# Shaping a nanobody against a DUF3293 domain

A proline, with an aspartate right beside it in a surface loop, is the landmark of this site. The target is a DUF3293 domain-containing protein from Actinomycetota, possibly one domain of a longer chain, and the binder is a nanobody of 115 residues. The structures and outcomes described here are plausible, but all are computed and none is measured.

Target sequence: MASAYGSDEIWEVFDDSIVRIRVAPERWITYGVDPCPYPEPLFGVTGWNPGEERPLDDNERANDRLAERLRAEGIEHVDAVGSAPDHSWSEPGFVLIGTDRATALRLAREFGQLAIHEMTRGRLGVVKTGITTPDAE

Starting nanobody: QVQLQESGGGLVQAGGSLRLSCAVSGITFSRSTLYWYRQAPGKQRELVAIILRNGDAEYADSAKGRFTISRDNTKNTVYLQMDNLKPEDTAVYYCNALRSGRFYWGQGTQVTVSS

A model of the two together, with the target as the first chain:
């Protein structure tokens, strides 16, 4: 994961990823494998590692800010985790329920994210935000 | 049309071995993550093994040391070598592929381990 940031290989990493969704206090499902109780389309958004790896504390604060923003805008959401198929890496975030792609993209861009996930009919799609990694100075 | 076809199941005595195969067509096999799952009667389906497109493999605790997942990208086939089989390994074994955000399932092959 970390070595792919700043290269085109990051898109293959996103394309290979899975999303687990919290559907009850102690129950998680994998989108596309398990039945999902939420109406589609669903959107996965995170504050984690915006375009590059960040310290854990920064990532936790970014997700706290994202959750706070979702509550302030009245956007229904649940906890989610994007990860490698073998769980060798994972990024906590949220699945947005009852909203649209434009809203998810706006929030992702505000949080510096390269992509969101869009979930329909059992497929986890990658939608680019248009943000690029800035050149080093 | 995506197709996953398992083969190699059957009846085997405890302590024996079987090799399962899964032939995949309709997706780019070399860019897919491959899985073996199993489901015993009355139980939930459980993960057995994963093999990534680079060949790295991971196993459920119940499979470690006894089962080996492998892939042959020239034959579009994923394998599960099962050694030292136990009666609790009795299940339908399913091949599964993850490609471009979608999971594809085979029909399953029965493995029965007699004591």
């Amino acid at each position: 994961m970390a070595s792919a940031y700043g290269s085109d290989e990051i898109w293959e990493v996103f394309d290979d990823s899975i999303v687990r969704i919290r559907v009850a206090p102690e129950r998680w499902i994998t989108y596309g494998v398990d039945p999902c109780p939420y109406p589609e389309p669903l959107f996965g958004v995170t504050g984690w590692n915006p375009g590059e790896e960040r310290p854990l504390d920064d990532n936790e604060r970014a997700n706290d800010r994202l959750a706070e923003r979702l509550r302030a805008e009245g956007i229904e959401h649940v906890d989610a985790v994007g990860s490698a198929p073998d769980h060798s890496w994972s990024e906590p975030g949220f699945v947005l329920i009852g909203t649209d792609r434009a809203t998810a993209l706006r929030l992702a861009r505000e949080f510096g994210q390269l992509a969101i996930h869009e979930m329909t009919r059992g497929r986890l799609g990658v939608v680019k935000t248009g943000i690029t990694t800035p050149d080093a100075e | 049309q995506v197709q996953l076809q398992e083969s190699g199941g059957g009846l085997v005595q405890a302590g024996g071995s079987l090799r399962l195969s899964c032939a995949v067509s309709g997706i780019t096999f070399s860019r897919s993550t491959l899985y073996w799952y199993r489901q015993a009667p009355g139980k939930q389906r459980e993960l057995v093994a994963i093999i990534l497109r680079n060949g790295d493999a991971e196993y459920a605790d119940s499979a470690k040391g006894r089962f080996t997942i492998s892939r042959d990208n020239t034959k579009n086939t994923v394998y599960l070598q099962m050694d030292n089989l136990k009666p609790e390994d009795t299940a339908v074994y399913y091949c599964n592929a993850l490609r471009s955000g979608r999971f594809y399932w085979g029909q399953g092959t029965q493995v029965t381990v007699s004591s």

Numbering runs sequentially along each chain, not by an antibody scheme. In the starting model, the binder's Thr33, Leu52 and Leu98 gather around that proline, the target's Pro85, while its Ile50 and Glu58 lie against Asp86. The binder's Arg31, Arg53 and Arg99 form salt bridges with a helical patch of target acids: Glu12, Asp15 and Asp16. CDR3 also runs alongside the target's Arg121 to Leu124.

Each trial is compared with the parent sequence, meaning the best design up to that point.

## R31K+F103H

For R31K+F103H, the predicted call is better binding. In CDR1, Arg31 gives up its salt bridge with the target's Glu12, and the lysine only grazes Asp16. In CDR3, His103 keeps the phenylalanine's packing against the target's Gly32 and Val33 but no longer reaches Thr30. The binder's Leu98 also eases away from Pro85.

These are mostly losses, so the contacts do not explain the gain, and neither substitution can claim it alone. Both pass into the parent sequence.

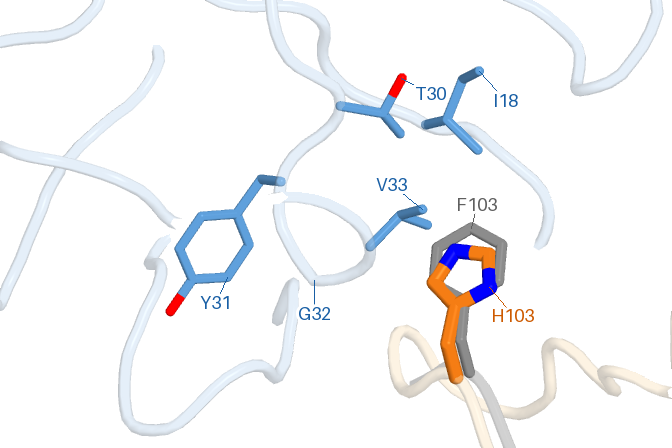
F103H near the target's Thr30, Gly32 and Val33, with the old side chain gray, the new one orange and target residues blue. Dashes in these pictures mark polar contacts in a single prediction; the description keeps to bonds found in a majority of the models.

## Y35N+G101D

Consider Y35N+G101D, which is predicted to worsen binding greatly. In the parent sequence, Tyr35 of CDR1 brushes the target's Ile18 and Pro85, and Gly101 of CDR3 makes a backbone-to-backbone hydrogen bond with its Leu124.

The variant has no reliable placement on the target, so its new contacts cannot be read. One possibility is that aspartate puts bulk and charge where two main chains need to approach closely, although the lost aromatic ring may also matter. Neither substitution is kept.

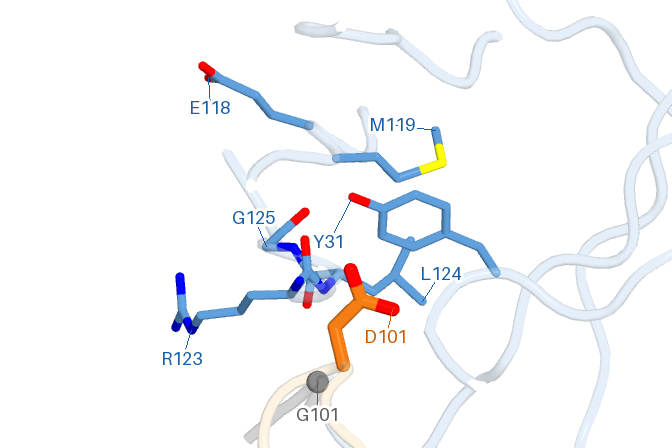
G101D laid onto the parent's pose, near the target's Glu118, Arg123 and Leu124.

## R53K+E58Y+R102K

In the R53K+E58Y+R102K variant, the modelled interaction with the target is severely weakened. Beforehand, Arg53 of CDR2 pairs with the target's Asp16, and Glu58 sits against the like-charged Asp86. Arg102 of CDR3 lies along the target's Arg123 and hydrogen-bonds to the backbone of Arg121.

No convincing complex emerges. Lysine keeps the charge at 102 but lacks the flat guanidinium group that suits both stacking and hydrogen bonding, and tyrosine may be awkwardly large at 58. The three effects cannot be separated here, and the parent sequence stays.

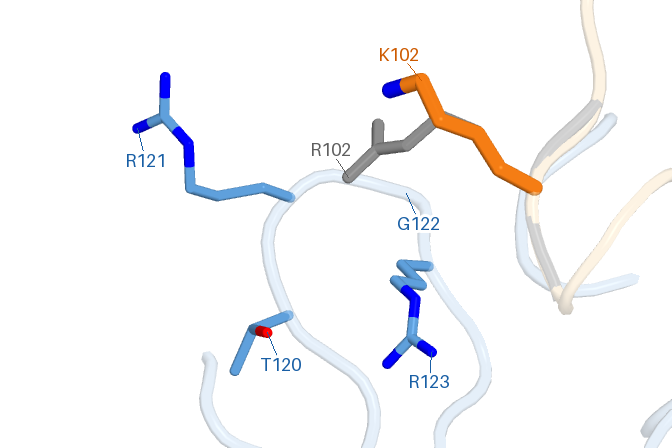
R102K beside the target's Thr120, Arg121, Gly122 and Arg123.

## R99L+S100L+G101R

The R99L+S100L+G101R variant of the binder is predicted to lose a great deal of affinity. It rewrites a stretch of CDR3 in which Arg99 bridges to the target's Asp15, Ser100 hydrogen-bonds through backbone to Arg123, and Gly101 pairs with Leu124.

Leucine cannot make the salt bridge, and arginine adds a long side chain where there was none. Either could dislodge the loop, but the variant's position is too uncertain to tell. It is set aside.

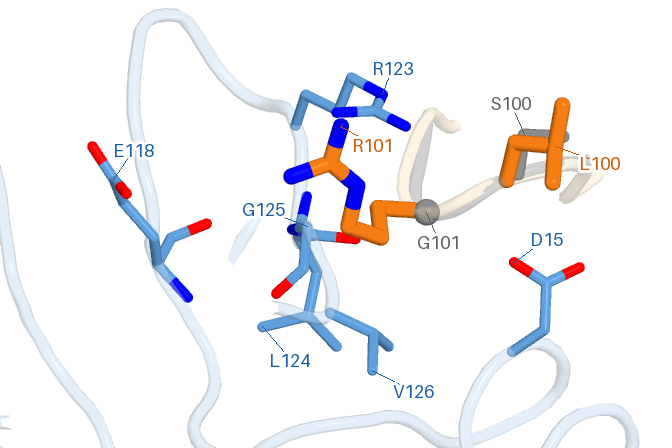
G101R and S100L laid onto the parent's pose, near the target's Asp15, Arg123 and Leu124.

## I50T+L52V+G101P

For I50T+L52V+G101P, the computed call is far worse. In the parent's CDR2, Ile50 lightly touches the target's Pro85 and Asp86, and Leu52 rests on Pro85. Both replacements are shorter and would offer that loop less nonpolar surface.

Proline at 101 removes the amide hydrogen and restricts the main chain, an unpromising combination where the backbone pairs with the target's Leu124. The variant finds no dependable binding mode and is dropped.

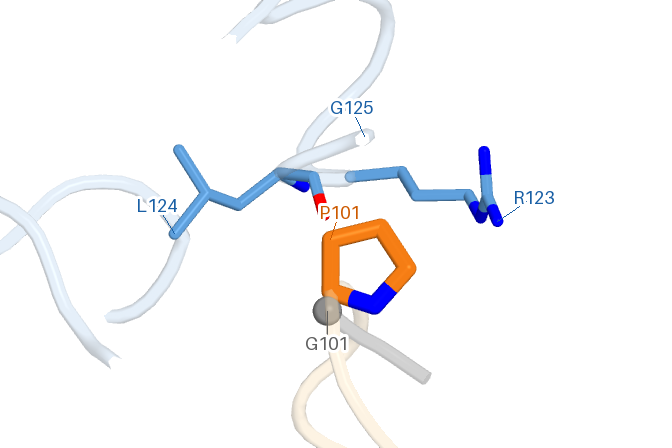
G101P laid onto the parent's pose, beside the target's Arg123, Leu124 and Gly125.

## L52I+G101T

Consider L52I+G101T, which is expected to worsen binding sharply. Isoleucine preserves the size and hydrophobicity of the leucine that sits on the target's Pro85, though its branch lies closer to the backbone. Threonine is the bigger departure, placing a branched side chain at the pairing with Leu124.

The complex is again poorly defined. Suspicion falls on the glycine's replacement, since the other change is mild, and neither goes forward.

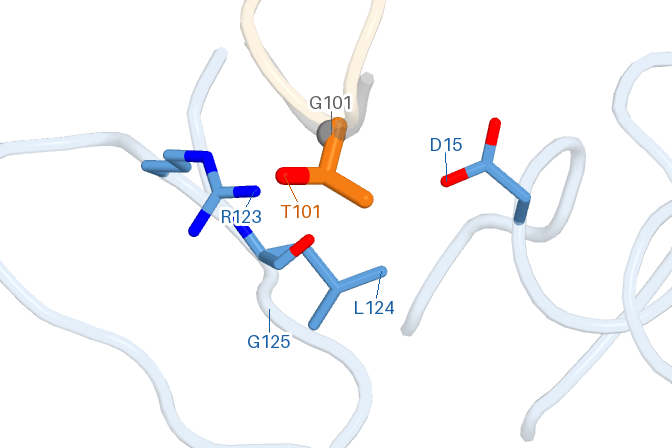
G101T laid onto the parent's pose, near the target's Asp15, Arg123 and Leu124.

## T33V+S100F+G101L

In the T33V+S100F+G101L variant, the predicted interaction is greatly weakened, and no trustworthy pose remains. Valine is close in shape to the binder's Thr33 and ought to suit the ring of the target's Pro85.

The CDR3 changes are more drastic, putting bulky hydrophobic groups where serine and glycine hydrogen-bond to the target's Arg123 and Leu124. Crowding at 101 would fit the earlier results. The parent sequence is retained.

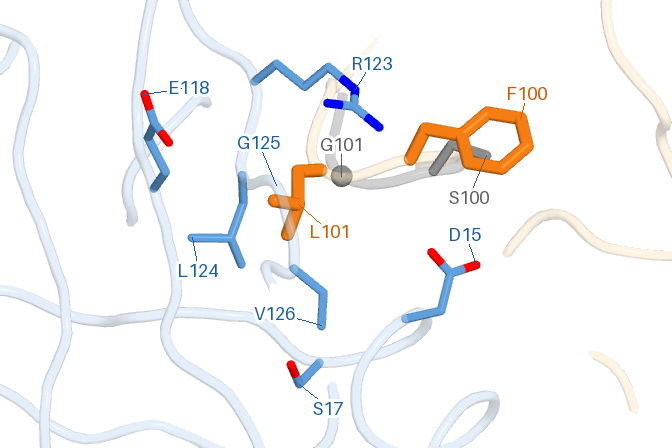
G101L and S100F laid onto the parent's pose, near the target's Asp15, Arg123 and Leu124.

## R53K

The R53K variant of the binder gains predicted affinity. Arg53 in the parent sequence pairs only with the target's Asp16, whereas Lys53 reaches both Glu12 and Asp16. These acids lie about a helical turn apart, and a compact ammonium group on a flexible chain seems well suited to sitting between them.

Because this substitution stands alone, it earns the credit and joins the parent sequence. It also suggests that the trouble with R53K+E58Y+R102K came from position 58, position 102 or both.

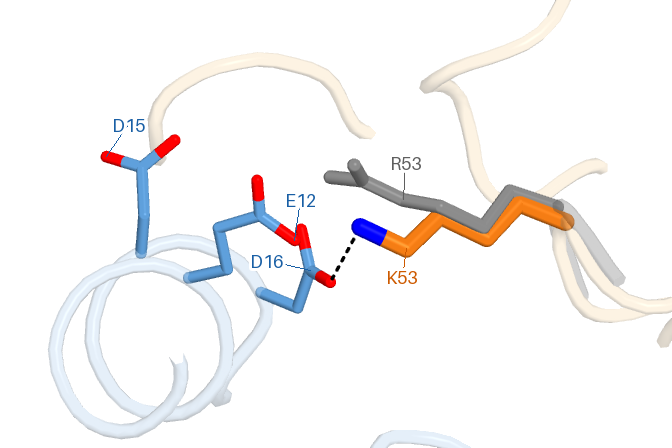
R53K beside the target's Glu12, Asp15 and Asp16.

## I50R+R99T

For I50R+R99T, the predicted call is much worse. Ile50 now lies against the target's Pro85, while Arg99 has no consistent partner on the target.

An arginine at 50 might seem attractive so near Asp86, but it replaces compact nonpolar packing with a long, charged group. Arg99 could also matter indirectly, through loop shape or overall charge. The variant does not dock convincingly, leaving both ideas open, and it is discarded.

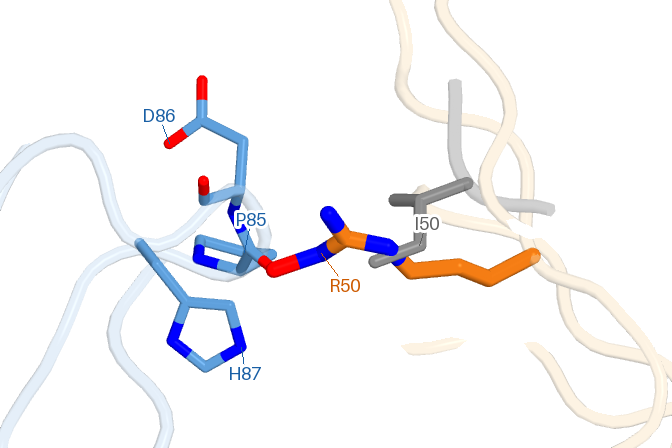
I50R beside the target's Pro85, Asp86 and His87.

## Y35L+G101A

Consider Y35L+G101A, which is predicted to worsen binding by a wide margin. Leucine keeps a hydrophobic group where Tyr35 skims the target's Ile18 and Pro85, and alanine adds just a methyl at the backbone pairing with Leu124.

Even so, no well-defined complex forms. Position 101 may have no spare room, or may need a backbone conformation that only glycine adopts easily, though the tyrosine's loss could equally be responsible. The parent sequence is unchanged.

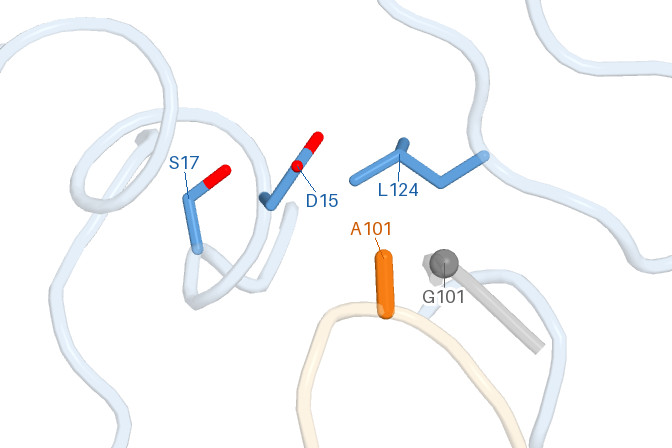
G101A near the target's Asp15, Ser17 and Leu124.

## Y35F+K53L

In the Y35F+K53L variant, the computed interaction is drastically weakened. Phenylalanine removes only the hydroxyl from a residue in light contact with the target's Ile18 and Pro85. Leucine removes the charge that pairs with Glu12 and Asp16 and presents a hydrocarbon to those carboxylates.

The lost salt bridges are the likelier cause, but the variant's placement is unreliable and a role for the hydroxyl cannot be excluded. Both substitutions are rejected.

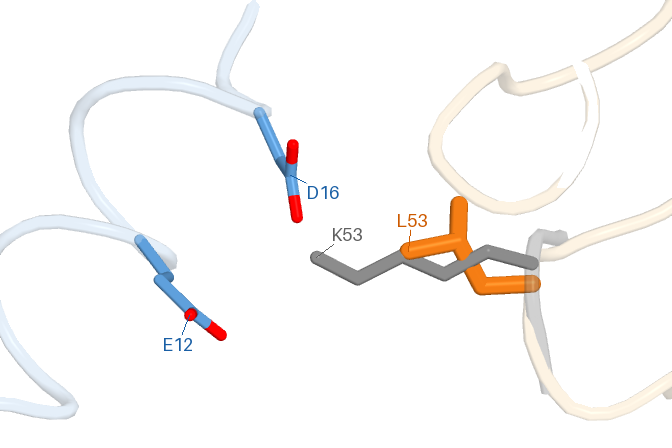
K53L laid onto the parent's pose, facing the target's Glu12 and Asp16.

## T33V+L52N+G101Y

The T33V+L52N+G101Y variant of the binder is expected to lose affinity heavily. Thr33 and Leu52 both cover the target's Pro85 in the parent sequence, with the leucine extending to Asp86. Asparagine makes that cover more polar, while tyrosine puts a whole ring at the pairing with Leu124.

The model settles on no credible arrangement, as with every other replacement of Gly101 so far, and nothing is carried forward.

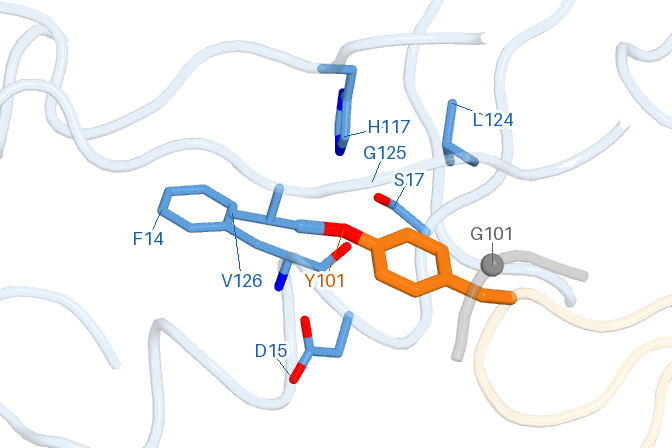
G101Y near the target's Phe14, Asp15, His117 and Leu124.

## L52M+E58R+S100K

For L52M+E58R+S100K, the predicted call is far better. Met52 preserves the leucine's packing on the target's Pro85 and Asp86, and Lys100 keeps the serine's backbone hydrogen bond to Arg123. The visible difference is at 58, where glutamate held a negative charge against Asp86 and arginine now both packs there and forms a salt bridge.

Turning repulsion into attraction is the most natural explanation, although no variant tests E58R alone. All three substitutions enter the parent sequence.

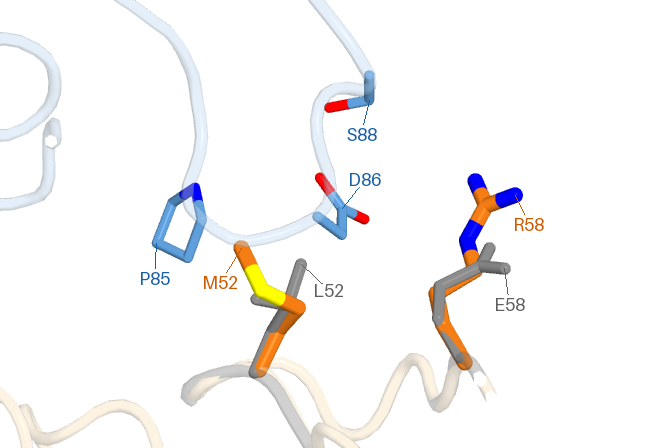
L52M and E58R against the target's Pro85, Asp86 and Ser88.

## Y35S+L98G

Consider Y35S+L98G, which is modelled as greatly worsening binding. Both original residues lightly touch the target's Ile18 and Pro85, and Leu98, in CDR3, also skirts Asp16 and Ser17.

Such slight contacts hardly account for the absence of a reliable pose. Removing both large side chains may leave a cavity or deprive CDR3 of support. The parent sequence stands.

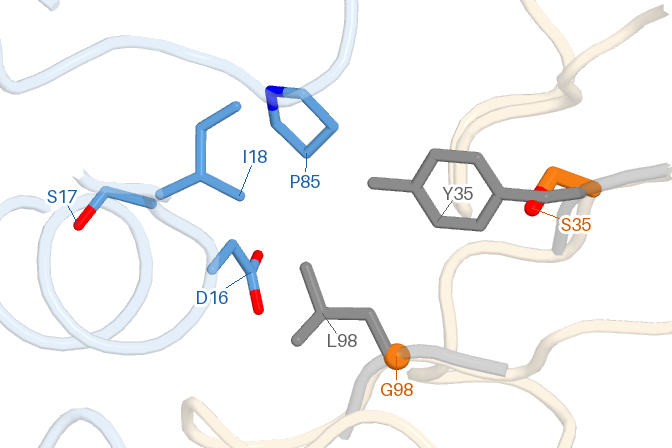
L98G and Y35S laid onto the parent's pose, near the target's Asp16, Ser17, Ile18 and Pro85.

## K100R

In the K100R variant, the predicted interaction with the target is essentially preserved. Arginine makes the same backbone hydrogen bond to the target's Arg123 as lysine, and serine before it. That contact appears indifferent to which of these side chains is present. With no clear gain, Lys100 stays.

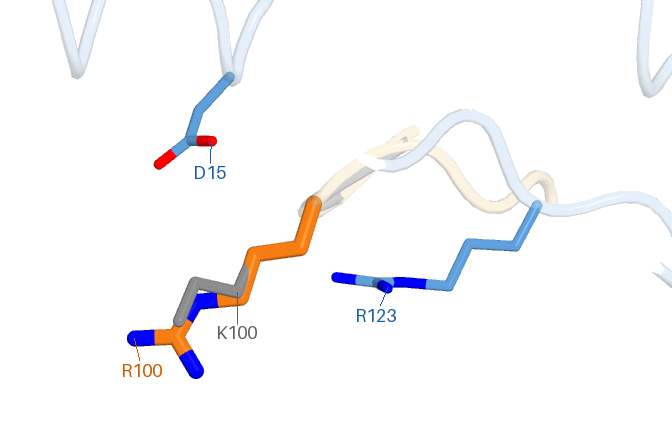
K100R near the target's Asp15 and Arg123.

## The resulting design

The best design overall carries R31K+L52M+R53K+E58R+S100K+F103H and is predicted to bind far better than the starting nanobody.

Final sequence: QVQLQESGGGLVQAGGSLRLSCAVSGITFSKSTLYWYRQAPGKQRELVAIIMKNGDARYADSAKGRFTISRDNTKNTVYLQMDNLKPEDTAVYYCNALRKGRHYWGQGTQVTVSS

Its interface is modelled with confidence and includes a framework contact, from the binder's Arg45 to the backbone of the target's Val33.

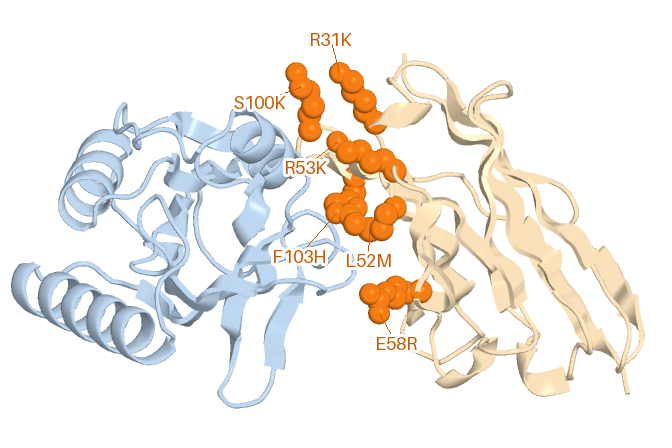
The final complex, with the target pale blue, the binder pale orange and side chains that differ from the start as orange spheres.

## What this target wants

The predictions favor positive charge facing the target's acids: lysine at binder position 53 for Glu12 and Asp16, and arginine at 58 for Asp86. The first is supported by a single substitution, the second only in combination. Around Pro85, they favor uncharged packing from Thr33 and from methionine or leucine at 52.

In CDR3, they favor keeping Gly101 for its backbone pairing with the target's Leu124, and Arg102 for its contacts with Arg121 and Arg123. Position 100 accepts serine, lysine or arginine, and histidine at 103 covers the target's Gly32 and Val33.

Above all, the predictions argue against replacing Gly101. They also discourage changing Tyr35, Ile50 or Arg99, and removing the charge at 53. Each of those changes was tried only alongside others, so these warnings remain inferences.